# Designing a minibinder for an NADPH-dependent FMN reductase-like protein

The target is an NADPH-dependent FMN reductase-like domain-containing protein, possibly just one domain of it: MLVVGIGGTVSPASSSDRALRTALEEAARLGAETRMFSGDCLKRLPMYDPTTTVRSPWARELVEALRECSGVVLSSAAYHGSVPGMLKNALDYAEDLAGDDRTYLSGRPVGCIAVARGWQAGVQTLSTLRTIVHALRGWPTPYGCVVNTADSAAGCGVAAAREGLCTVAGEVVYAARVFSHRERSGTAAG

The starting binder is a 64-residue miniprotein: GYEQLYEEVAKLLRKSDLKEQKQIVRTLYQLLKDTKDEKDRFFIKDALEYAISQVFWRIFIKGE

The site on the target includes a helical stretch from Trp119 to Arg130, a loop carrying Trp139, Pro142 and Tyr143, and helical residues from Glu163 to Arg182. The binder faces it with its first and third helices. Each substitution is made in the binder, and each variant is built on and compared with the best design so far. All structures and outcomes are computed, and none has been checked by experiment.

## 1. Position 57

Is tryptophan 57 to phenylalanine predicted to raise, lower or preserve binding?

Prediction: It preserves it. On the binder's third helix, Trp57 lies against the target's Trp139, Pro142, Glu171, Tyr174 and Ala175. The smaller ring gives up Tyr174 and Ala175 but keeps the rest, which apparently suffices. The starting design stays.

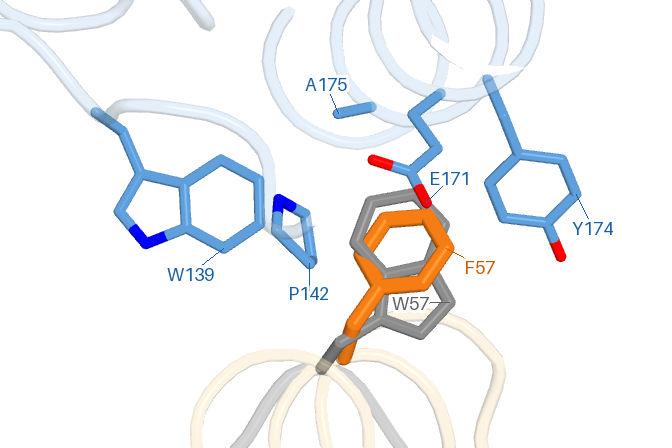
Tryptophan 57 to phenylalanine, with the old side chain in gray, the new one in orange, and target residues including Trp139, Pro142 and Tyr174 in blue. In every panel, a dashed line is a polar contact in that particular model; the text follows the consensus of the predictions, so the two can differ.

## 2. Position 60

Does valine in place of phenylalanine 60 make the modelled association less stable?

Prediction: No, stability is about the same. This third-helix residue hydrogen-bonds to the target's Arg182 through its backbone, which valine does equally well. The substitution is not kept.

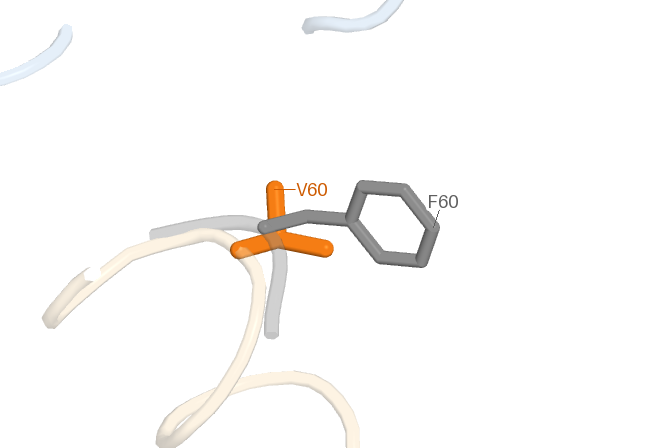
Phenylalanine 60 to valine, with no target residue near enough to draw.

## 3. Positions 39 and 50

Should we expect lysine 39 to glutamine, together with tyrosine 50 to glutamine, to leave binding intact or change it?

Prediction: They change it, for the better. Binder position 39 only grazes the target's Gln120, before and after. On the third helix, Tyr50 rests against the target's Pro142 and Tyr143, whereas Gln50 hardly reaches them, and the binder's Gln54 now settles against Pro142.

Removing a bulky ring may let the helix sit differently, but neither substitution can be credited alone. Both are carried forward.

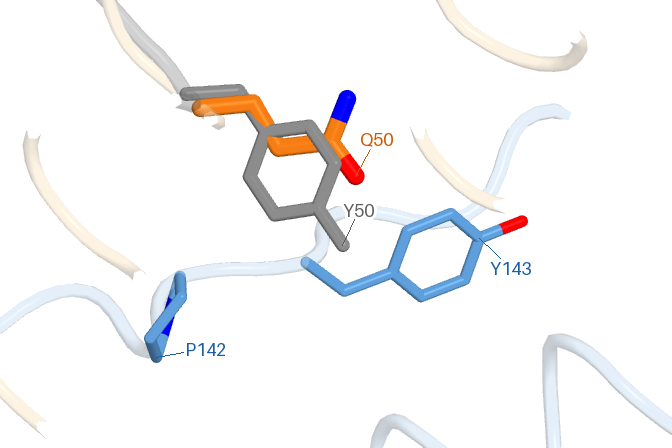
Tyrosine 50 to glutamine, beside the target's Pro142 and Tyr143.

## 4. Position 54

On predicted binding, should we prioritize glutamine 54 to serine?

Prediction: There is no particular reason to, as binding is essentially unchanged. The short serine loses most of the contact that Gln54, on the third helix, makes with the target's Pro142. That contact seems dispensable here. Gln54 stays.

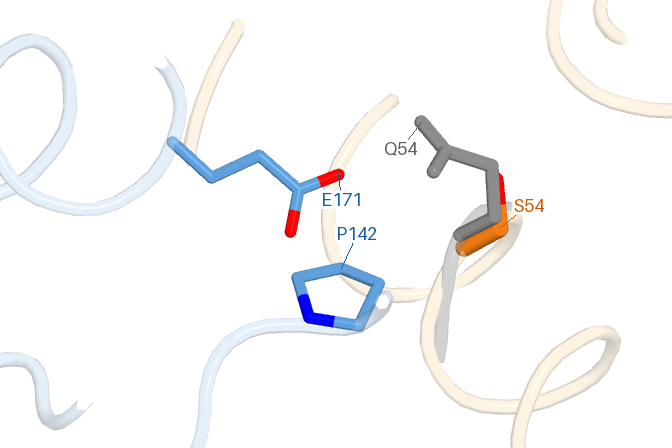
Glutamine 54 to serine, near the target's Pro142 and Glu171.

## 5. Position 60

Does phenylalanine 60 to leucine raise, lower or preserve computed binding?

Prediction: It preserves it. As with valine, the backbone hydrogen bond to the target's Arg182 survives, suggesting that the ring contributes little to the interface. Phe60 remains.

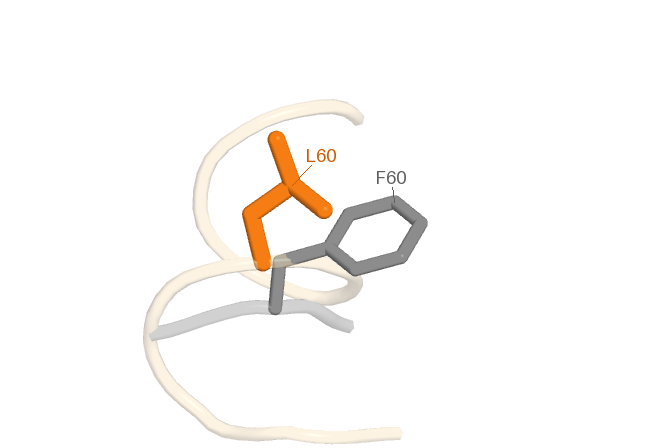
Phenylalanine 60 to leucine, with no target residue within drawing range.

## 6. Position 3

Is glutamate 3 to arginine expected to make the association less stable?

Prediction: Yes, it becomes less stable. In the loop just before the binder's first helix, either side chain leans on the target's Trp119, so the contacts do not explain the loss. The reversal from negative to positive charge may be responsible. Glu3 stays.

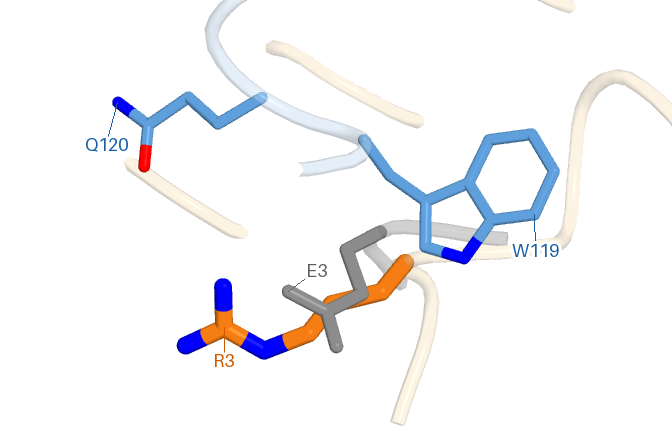
Glutamate 3 to arginine, beside the target's Trp119 and Gln120.

## 7. Position 57

With Gln39 and Gln50 now in the binder, should we expect tryptophan 57 to phenylalanine to leave binding intact or change it?

Prediction: It changes it, for the better. In this background, Trp57 contacts only the target's Pro142 and Ala175. Phe57 keeps Pro142 and exchanges Ala175 for Trp139, Glu171 and Tyr174, while the binder's Gln54 gains a hydrogen bond to the target's Glu171.

The smaller ring seems to fit this largely aromatic patch better now. A substitution that was neutral in variant 1 can therefore help once other positions change. Phe57 is carried forward.

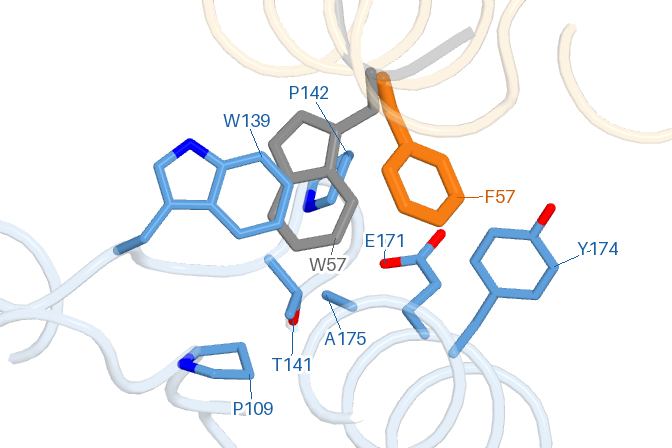
Tryptophan 57 to phenylalanine, among target residues including Trp139, Pro142, Glu171 and Tyr174.

## 8. Position 46

Do the predictions give us reason to prioritize aspartate 46 to glutamate?

Prediction: Yes, binding rises greatly. In the best design so far, Asp46 on the third helix contacts only the target's Val123. Glu46 keeps that contact, hydrogen-bonds to the target's Ser127 and forms a salt bridge with its Arg130. The binder's Tyr6 also shifts its packing from the target's Gly144 to Val123.

The charge is the same, but an extra methylene group probably lets the carboxylate reach both polar partners at once. Glu46 is carried forward.

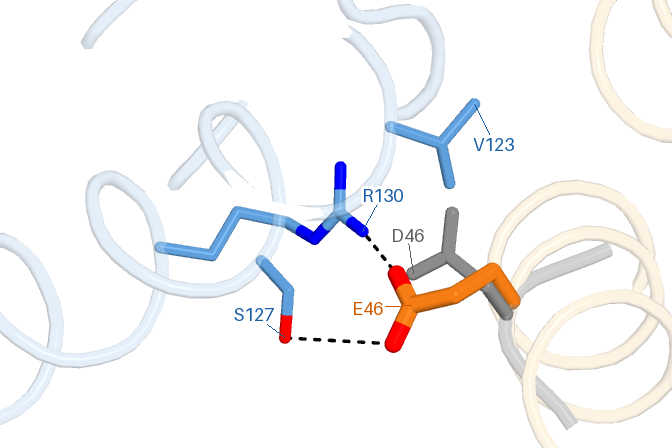
Aspartate 46 to glutamate, with the target's Val123, Ser127 and Arg130.

## 9. Position 57

Is phenylalanine 57 to lysine predicted to raise, lower or preserve binding?

Prediction: It lowers it sharply. Lys57 retains the target's Pro142 but loses Trp139, Glu171 and Tyr174, and the binder's Ile61 comes away from the target's Phe179. No salt bridge to Glu171 forms in compensation. A flexible, charged chain seems a poor replacement for a flat ring here. Phe57 stays.

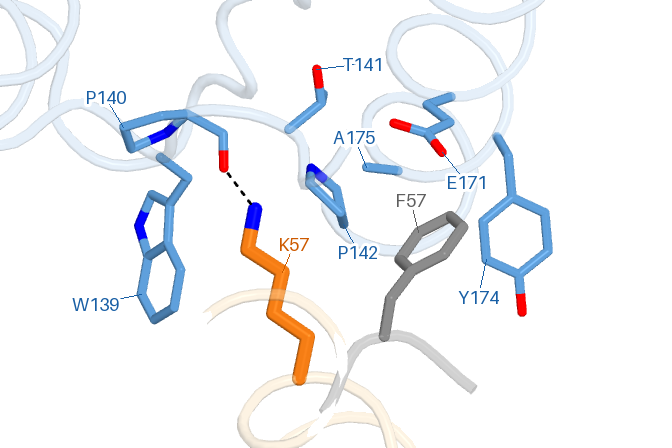
Phenylalanine 57 to lysine, near target residues including Trp139, Pro142, Glu171 and Tyr174.

## 10. Positions 46 and 62

Do glutamate 46 to aspartate and lysine 62 to asparagine together make the modelled association less stable?

Prediction: Yes, much less stable. Asp46 still touches the target's Val123 and pairs with Arg130, but loses the hydrogen bond to Ser127. The binder's Phe42 also leaves Ser127, and its Gln54 loses the bond to the target's Glu171. At the end of the third helix, Asn62 keeps lysine's contact with the target's Tyr174 and adds a hydrogen bond to it.

Variant 8 makes the shorter acid the likelier cause, suggesting that the salt bridge alone is insufficient, though Asn62 may contribute. Neither substitution is kept.

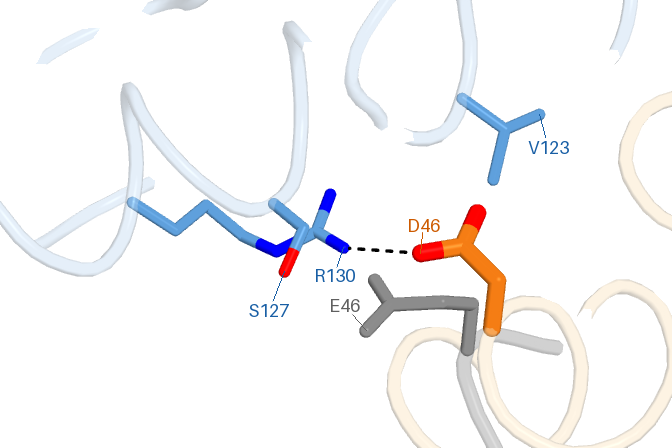
Glutamate 46 to aspartate, with the target's Val123, Ser127 and Arg130.

## 11. Position 57

Should we expect phenylalanine 57 to tyrosine to leave binding intact or change it?

Prediction: It leaves it intact. Tyr57 still lies against the target's Trp139, Pro142 and Glu171, and trades the Tyr174 contact for a hydrogen bond to the backbone of Glu171. Keeping a ring seems to be what matters. Phe57 remains.

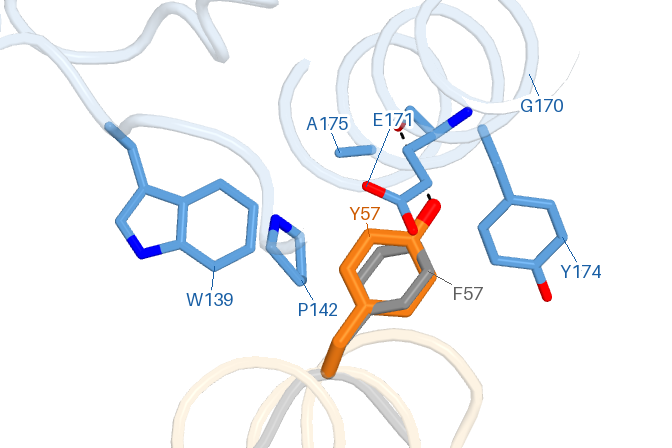
Phenylalanine 57 to tyrosine, among target residues including Trp139, Pro142, Glu171 and Tyr174.

## 12. Position 7

Going by computed binding, should we prioritize glutamate 7 to leucine?

Prediction: No, binding falls. From the binder's first helix, Glu7 touches the target's Trp119 and Tyr143 and hydrogen-bonds to the latter. Leucine has no polar tip to make that bond and keeps only Trp119, which likely explains the decline. Glu7 stays.

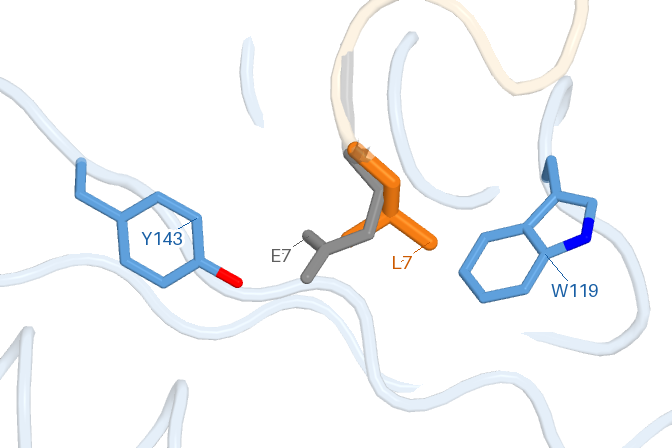
Glutamate 7 to leucine, with the target's Trp119 and Tyr143.

## 13. Position 7

Does glutamate 7 to valine raise, lower or preserve predicted binding?

Prediction: It lowers it. Valine also keeps the target's Trp119 while losing both the packing and the hydrogen bond with Tyr143. Nonpolar side chains of different sizes fare alike, pointing to a need for glutamate's reach and polarity. Glu7 is retained.

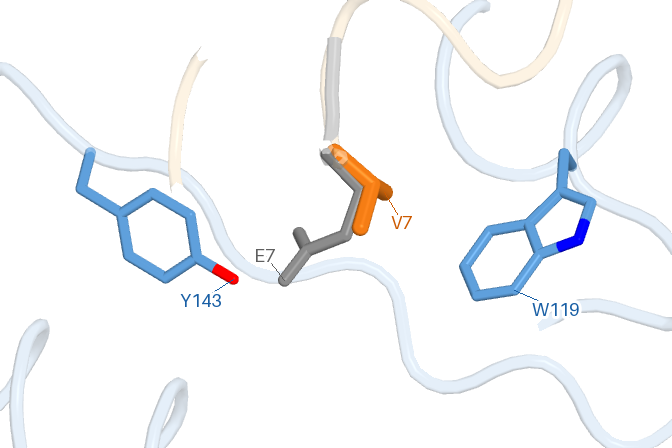
Glutamate 7 to valine, with the target's Trp119 and Tyr143.

## 14. Position 60

Is phenylalanine 60 to tyrosine expected to destabilize the association?

Prediction: No, stability is about the same. The added hydroxyl finds no target partner, and the backbone bond to the target's Arg182 persists, as with valine and leucine. Phe60 stays.

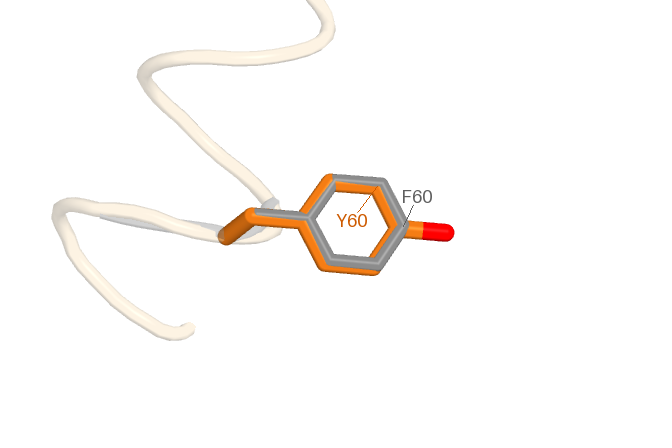
Phenylalanine 60 to tyrosine, with no target residue close enough to show.

## 15. Position 56

Should we expect phenylalanine 56 to leucine to leave binding intact or change it?

Prediction: It leaves it intact. Phe56, on the third helix, rests against the target's Trp139, while leucine makes no lasting target contact. The neighbouring Phe57 still covers Trp139, which may make this ring redundant. The substitution is not kept.

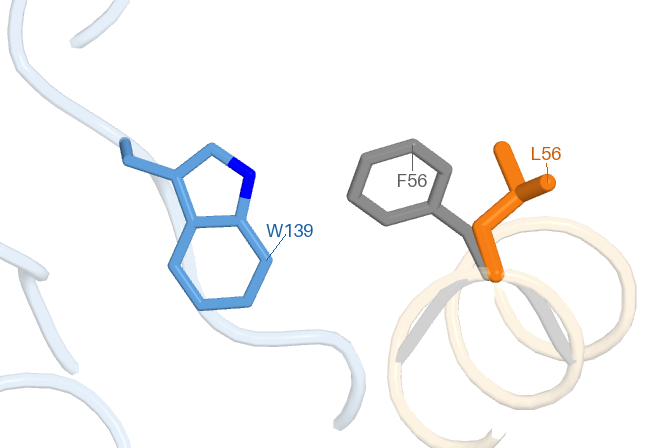
Phenylalanine 56 to leucine, beside the target's Trp139.

## 16. Position 3

On predicted binding, does glutamate 3 to phenylalanine deserve priority?

Prediction: Not particularly, as binding is about the same. The contact moves from the target's Trp119 to Gln120, and the binder's Phe42 slips off the target's Val123. A negative charge thus seems unnecessary at position 3, so the earlier loss may be specific to arginine. Glu3 remains.

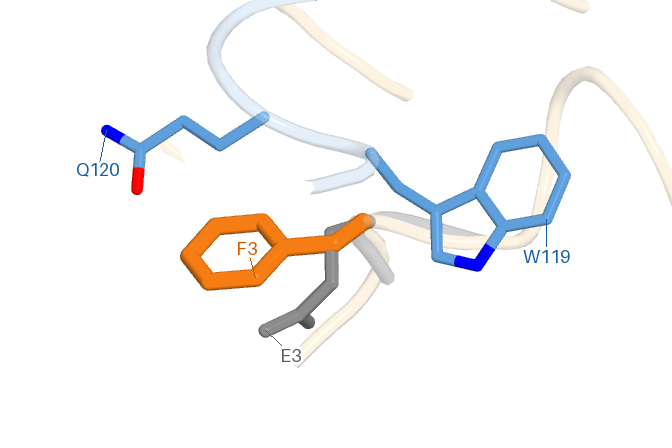
Glutamate 3 to phenylalanine, beside the target's Trp119 and Gln120.

## 17. Positions 14 and 50

Do arginine 14 to isoleucine and glutamine 50 to methionine together raise, lower or preserve modelled binding?

Prediction: They lower it. Arg14, on the first helix, forms a salt bridge with the target's Glu163, whereas the uncharged isoleucine only brushes Glu163, Thr167 and Tyr143. Met50 presses against the target's Tyr143, which Gln50 hardly touched, while the binder's Tyr6 and Glu7 lose their hold on that ring.

The missing salt bridge, the rearrangement around Tyr143, or both could be responsible. Neither substitution is kept.

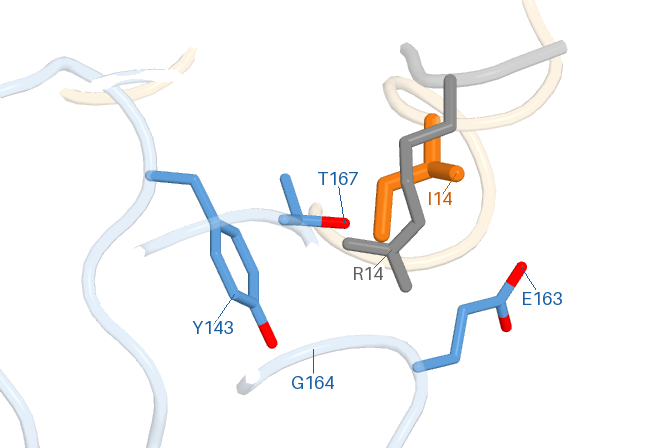
Arginine 14 to isoleucine, near the target's Tyr143, Glu163 and Thr167.

## 18. Positions 14 and 42

Are arginine 14 to tyrosine and phenylalanine 42 to glycine together predicted to make the association less stable?

Prediction: Yes, it becomes less stable. Tyr14 gives up the salt bridge to the target's Glu163, instead touching Thr167 and hydrogen-bonding to Glu171. On the third helix, Phe42 covers the target's Val123, Gln124 and Ser127, while glycine scarcely meets Val123. The binder's Glu46 also loses its bond to Ser127.

Glycine removes packing surface and tends to destabilize helices, but its effect cannot be separated from that of Tyr14. Neither substitution is kept.

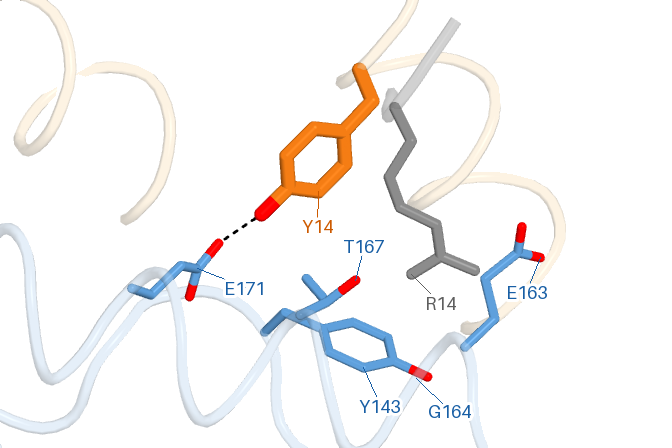
Arginine 14 to tyrosine, near target residues including Glu163, Thr167 and Glu171.

## What this target wants

The best design overall is variant 8: GYEQLYEEVAKLLRKSDLKEQKQIVRTLYQLLKDTKDEQDRFFIKEALEQAISQVFFRIFIKGE

It carries Gln39, Glu46, Gln50 and Phe57. Its interface is modelled with confidence, and its predicted binding is far better than that of the starting design.

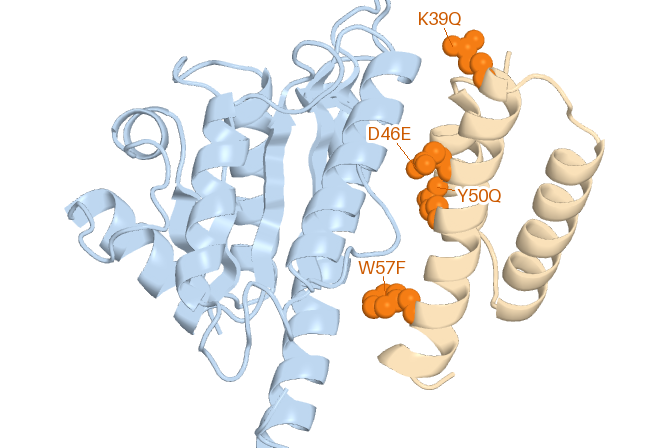
The whole final complex, with the target in pale blue, the binder in pale orange and the side chains that differ from the start as orange spheres.

The predictions favor glutamate at binder position 46, long enough to engage both Ser127 and Arg130 of the target. At binder position 57 they favor phenylalanine or tyrosine against the target's Trp139 and Pro142, and at position 7 a glutamate that hydrogen-bonds to the target's Tyr143.

With less certainty, since these changed only in pairs, they favor glutamines at binder positions 39 and 50, Arg14 opposite the target's Glu163, and Phe42 over the target's Val123. Binder positions 54, 56 and 60 tolerate the replacements tried. The choices to avoid, on these predictions, are aspartate at 46, lysine at 57, leucine or valine at 7, and arginine at 3.